Scientist: The starting design is a 65-residue helical minibinder against a bacterial RidA family protein.

The target is MPFQKFHTTQVTAGAGSYSQALLAGRTLYLSGQTGEGLDGAPPARGDAAAQARQACENIRQLLAEAGGDLSHVVKLTNYITDRAYRKPVYAVIAEYFGPHAPASTGVIVDGLASEDFLVEIDATACIPEAGEENED

The starting design is SREAQEIRLALRLLAKAKRLMEGAKNKEEKYRARRIFSNAERIFRENGMEEAAREAEELADRLKQ

Computed backbone of the complex, before any changes:
């Protein structure tokens, strides 16, 4: 099998149209994460920083379920619906990813899947395979 | 609370890793299960759940064999 699919047990994935995470070799592709919790909790209305925090938490949980952690993220693409949200959103991203310093792209977009979503974070990670384990 | 959410996550990871371990057919699947056990162990320890952390650690160690 060329890749493995992952779903959190907290939220049923959409009816077969996409995966929350997909591991191909050592590259983990995550679906874009919004301010909606993996358990279906709605986004914090009007609060881009709180939505960014929930998105980063979703990413952390999906990585943990795939056997990775935040240090394995190599690329972020951040979609933000208003330029005024950039500063509070990037402060949150720095809290979660600052120690790891992934490559990053940020863009301002007209909108996301729901008008309640102010931020969406797309992450790609590279996680260890069996043949790569060090002694410790 | 944050602590309660973290403990629930670690419990889900532990359960997932056990299912993967039971169904593992190759070394990649065993290695994946071991890493998930290690993630659960770390979260349990960070939240003071020492008995659960030891269980996860022991299960991860079994997959090194």

How does it sit?

Colleague: The structures and binding outcomes here are all computed, with nothing measured. The binder's first helix lies along the target helix running through Glu57, Arg60, Gln61, Ala64 and Glu65. Its second helix covers that helix's end, the following loop at Gly67 and Gly68, and the target's tail from Pro128 to Glu133.

Scientist: What does E29R+R32K do?

Colleague: Both sit on the second helix, where Glu29 grazes the target's Gln4 and Arg32 brushes its Gln4, Leu23 and Ala66. The design ranks far lower, with no reliable placement on the target. Such light contacts don't explain that, and either mutation could be responsible.

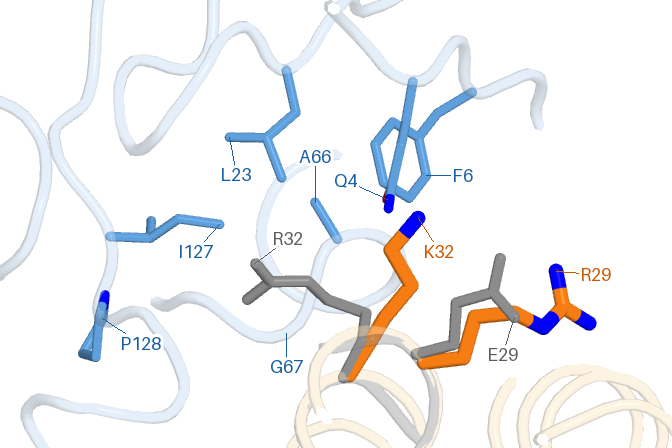
E29R+R32K overlaid on the starting pose near target Gln4, Leu23 and Ala66, with old side chains gray, new ones orange and target residues blue. These views use one predicted model apiece and draw its polar contacts as dashes; the discussion ignores those that don't recur across predictions.

Scientist: How about R12I+R34G?

Colleague: Arg12, on the first helix, rests against the target's Gln10 and hydrogen-bonds to its Gln61. Arg34, on the second, forms a salt bridge with target Glu133. Predicted binding is stronger, and this becomes the baseline. Ile12 only skims the target and Gly34 makes no lasting contact. Binder Lys16 also loses a hydrogen bond to the target's Glu65 backbone, and binder Tyr31 leaves Pro128. The arginines seem dispensable, but these losses don't explain the gain, and neither mutation can take the credit alone.

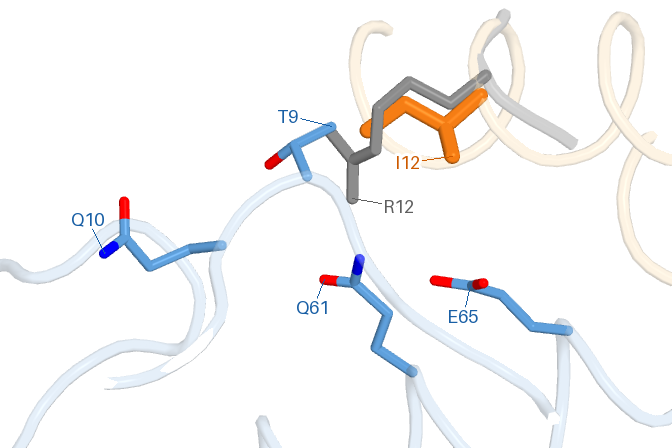
R12I beside target Thr9, Gln10, Gln61 and Glu65.

Scientist: And K27R+N39D?

Colleague: On the second helix, Lys27 leans on target Ala130, while Asn39 touches target Ala64 and hydrogen-bonds to the backbone of Ala64 and Gly68. This is a far poorer predicted binder, with no dependable pose. Asparagine's amide can donate hydrogen bonds to backbone carbonyls and aspartate cannot, which is a plausible cause, though K27R may contribute.

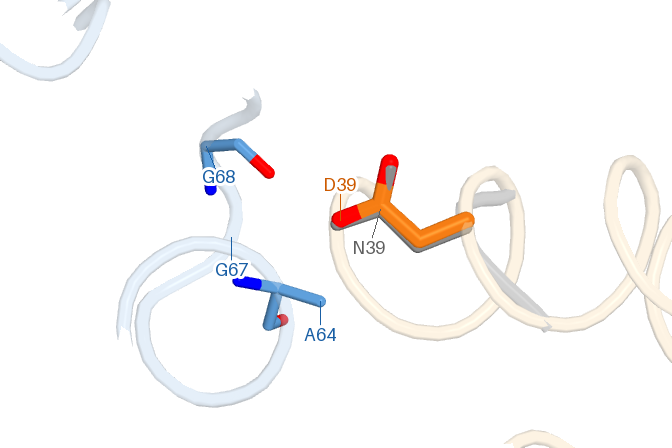
N39D overlaid on the baseline pose, with target Ala64, Gly67 and Gly68.

Scientist: What happens with L13H?

Colleague: Leu13, on the first helix, nestles against the target's Ala64 and Glu65. With histidine the design ranks far lower and finds no convincing pose. A flat, polar ring probably suits this patch less well than leucine's nonpolar side chain.

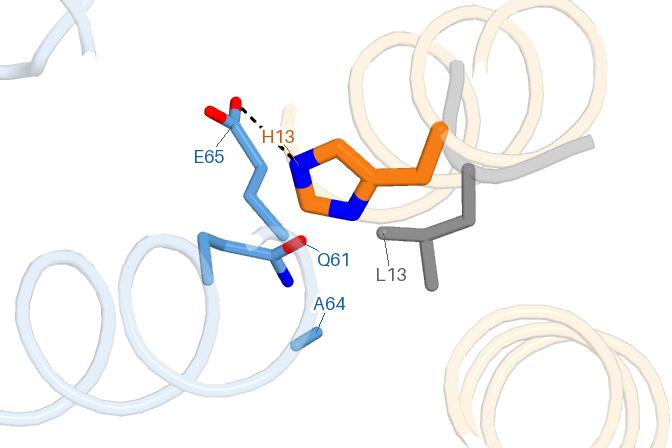
L13H near target Gln61, Ala64 and Glu65.

Scientist: And L13I, at the same position?

Colleague: It replaces that same leucine over Ala64 and Glu65, and predicted binding is much weaker. Ile13 still meets both, but binder Asn39 no longer rests against Ala64. Isoleucine is nonpolar too but branches closer to the backbone, so the site appears to need leucine's particular shape.

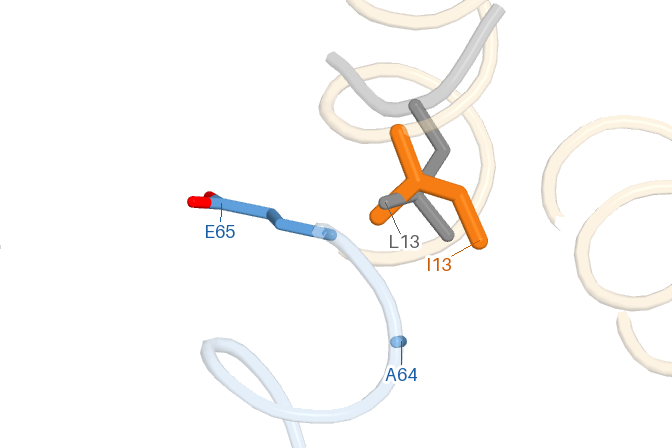
L13I with target Ala64 and Glu65.

Scientist: What about E6K+Y31K?

Colleague: Glu6, on the first helix, forms a salt bridge with target Arg60 while lying near the like-charged Glu57. Tyr31, on the second, covers target Glu129 and Ala130. The design falls far below the baseline in rank, and its placement is uncertain. Lysine could repel Arg60 at one site and lacks the ring's broad surface at the other, but the effects can't be separated.

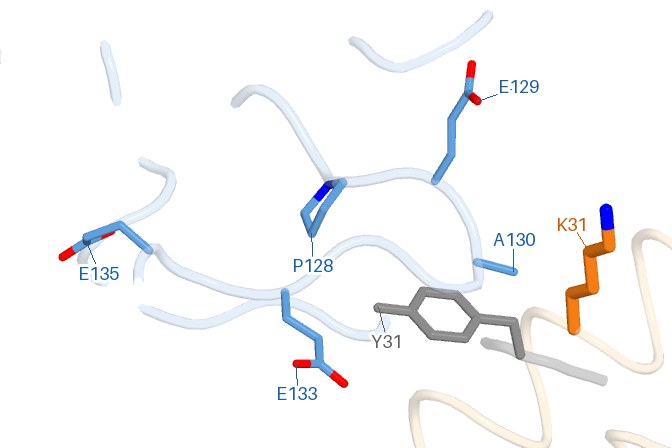
Y31K beside target Pro128, Glu129, Ala130 and Glu133.

Scientist: How does K27L fare?

Colleague: The binder's Lys27 lies against target Ala130. The leucine design is a poorer predicted binder, although it keeps that contact. The contacts give no clear reason, but a positive charge may be useful near the target's acidic tail.

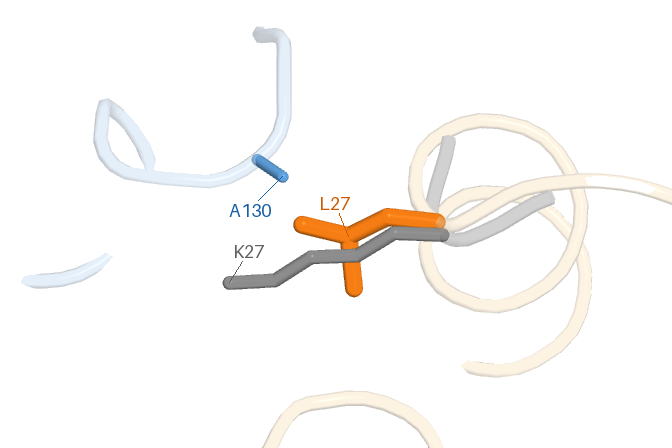
K27L next to target Ala130.

Scientist: What does R32F do?

Colleague: In the baseline, Arg32 hydrogen-bonds to target Gln4 and lies against Leu23 and Ala66. Predicted binding becomes far weaker. Phe32 retains only Ala66. Binder Lys16 regains its bond to the Glu65 backbone, but binder Lys27 leaves Ala130 and Glu28 loses its hydrogen bond there. The rigid ring may lack arginine's reach and polar tip, unsettling the helix's hold on the tail.

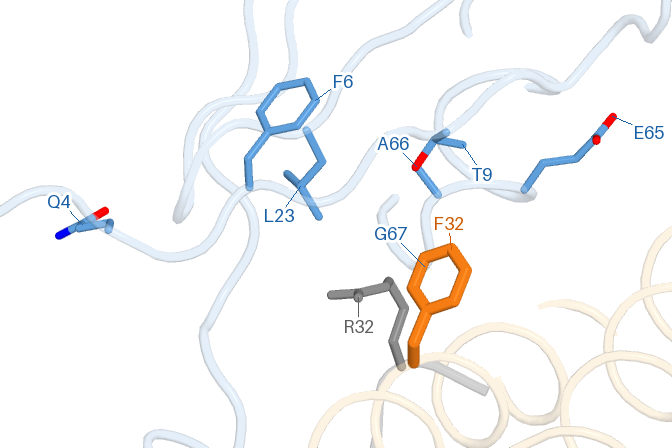
R32F among target Gln4, Leu23 and Ala66.

Scientist: And L9H?

Colleague: Leu9, on the first helix, sits against the target's Gln61. The design ranks much lower, without a trustworthy pose. As at binder position 13, histidine likely substitutes poorly for nonpolar packing along the target helix.

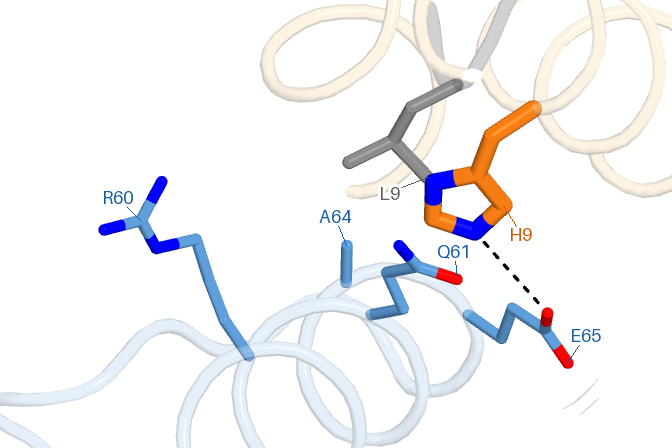
L9H near target Arg60, Gln61, Ala64 and Glu65.

Scientist: What about L20A?

Colleague: Leu20, on the first helix, has no consistent contact with the target. The design ranks higher and becomes the baseline. Ala20 makes no lasting contact either, so the interface doesn't explain the gain. The smaller side chain might alter how the binder's own helices settle.

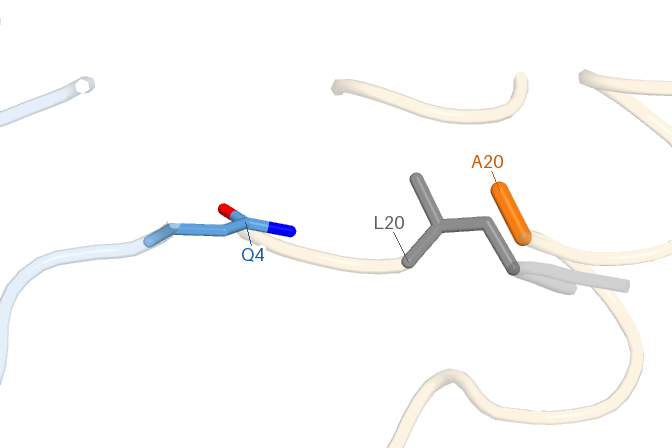
L20A with target Gln4.

Scientist: How does E28N compare?

Colleague: Glu28, on the second helix, touches target Ala130 and hydrogen-bonds to its backbone. Predicted binding is essentially unchanged, so the baseline stays. Asn28 keeps the hydrogen bond and rests against Glu129. Binder Tyr31 returns to Pro128, and Lys16 gains a bond to the target's His7 backbone. The hydrogen bond at position 28 may matter more than the charge.

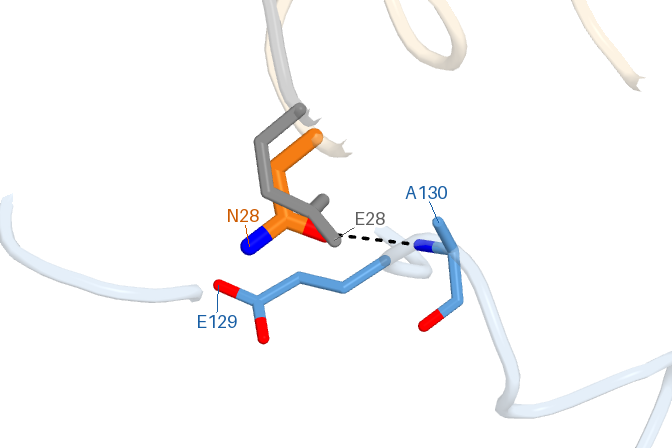
E28N beside target Glu129 and Ala130.

Scientist: And K16M?

Colleague: Lys16, on the first helix, lies along target Glu65 and forms a salt bridge with it. Predicted binding is weaker with methionine, which only brushes the target's Phe6, His7 and Glu65. It has similar length but no charge, so the lost salt bridge is the likely cause.

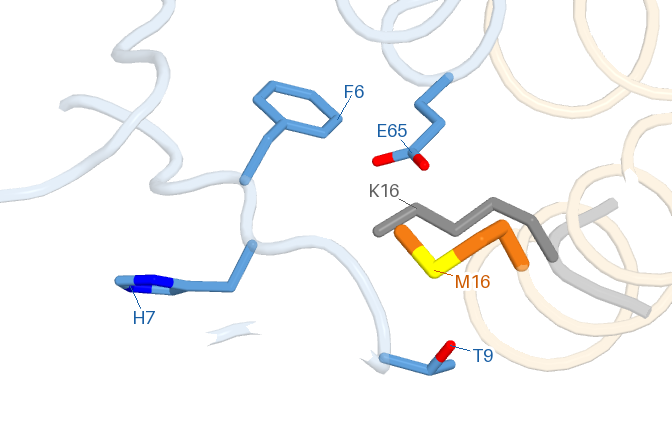
K16M near target Phe6, His7 and Glu65.

Scientist: What happens with R2K?

Colleague: Arg2, at the start of the first helix, makes a salt bridge with target Glu57, close to the like-charged Arg60. The design ranks about level with the baseline, which is kept. Lys2 has the same relationships, suggesting that either positive side chain serves.

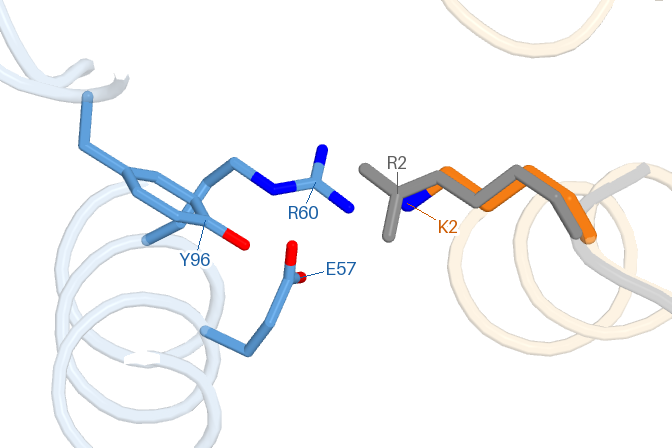
R2K with target Glu57 and Arg60.

Scientist: How about I36L?

Colleague: Ile36, on the second helix, presses against target Glu65. This design is a much poorer predicted binder. Leu36 still touches Glu65, but the binder loses packing from Glu28 to Ala130, Arg32 to Ala66 and Asn39 to Ala64. Moving the branch outward may keep the helix from seating closely.

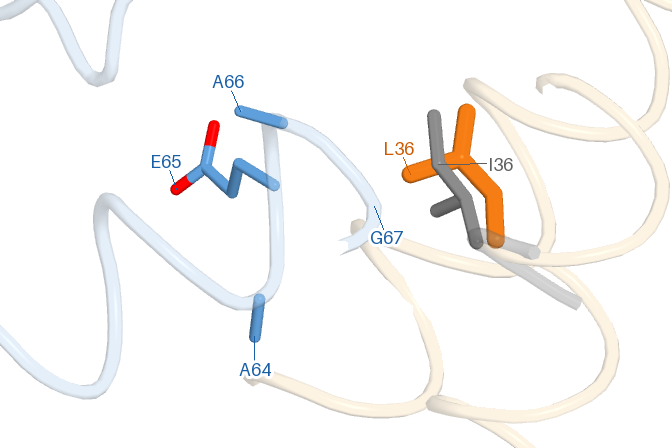
I36L beside target Ala64, Glu65, Ala66 and Gly67.

Scientist: What does R35Y do?

Colleague: Arg35, on the second helix, hydrogen-bonds to the target's Gly67 backbone and lies against Gly67 and Pro128. The design ranks far lower. Tyr35 keeps only the packing on Gly67, and the binder shifts. Its Tyr31 leaves Glu129 and its Arg32 leaves Ala66, while Lys16 finds the target's Val11 backbone. Arginine's flexible reach and hydrogen bond probably help fix the pose.

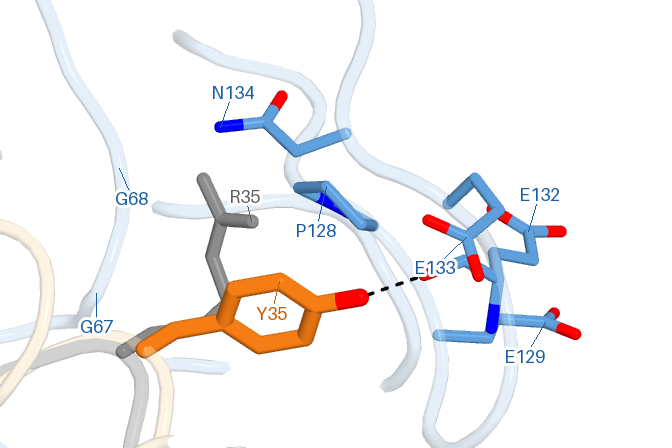
R35Y near target Gly67, Gly68 and Pro128.

Scientist: And I36V?

Colleague: This again replaces the isoleucine against target Glu65. It is a better predicted binder and becomes the baseline. Val36 keeps that contact. Valine branches near the backbone like isoleucine but is shorter, so together with the leucine result this suggests a tight space suited to a compact side chain.

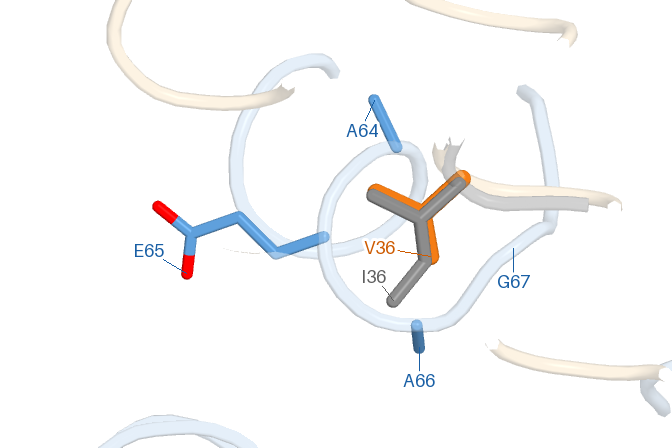
I36V beside target Ala64, Glu65, Ala66 and Gly67.

Scientist: Which design comes out best overall?

Colleague: The one carrying R12I+L20A+R34G+I36V. It ranks far higher than the start, and its interface is predicted with confidence.

Its sequence is SREAQEIRLALILLAKAKRAMEGAKNKEEKYRAGRVFSNAERIFRENGMEEAAREAEELADRLKQ

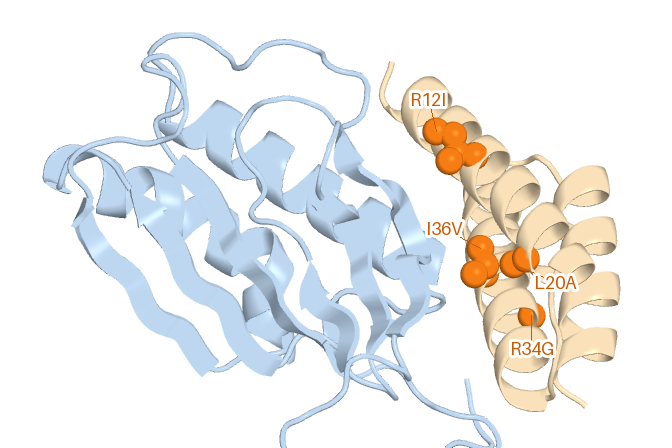
The final complex, with the target pale blue, the binder pale orange and side chains that differ from the start as orange spheres.

Scientist: So what does this target want from a binder?

Colleague: The predictions favor close, nonpolar packing along the target helix: binder Leu9 on Gln61, Leu13 on Ala64 and Glu65, and a compact Val36 on Glu65. Around that, they favor Lys16 pairing with target Glu65 and Arg32 reaching target Leu23. Binder Arg35 bonds to the Gly67 backbone and, in the final design, pairs with target Asp136. At the target's tail, lysine is preferred to leucine at binder position 27.

Arginine or lysine serves at binder position 2, and glutamate or asparagine at 28. Glu6, Tyr31 and Asn39 look worth keeping, though each is changed only alongside another mutation. Binder positions 12, 20 and 34 need no firm target contact, and alanine is favored over leucine at 20.

The predictions argue against histidine at binder position 9 or 13, isoleucine at 13, methionine at 16, leucine at 36, and aromatic rings like Phe32 and Tyr35. At the center of this interface, shape appears to matter so much that even swapping leucine and isoleucine is costly.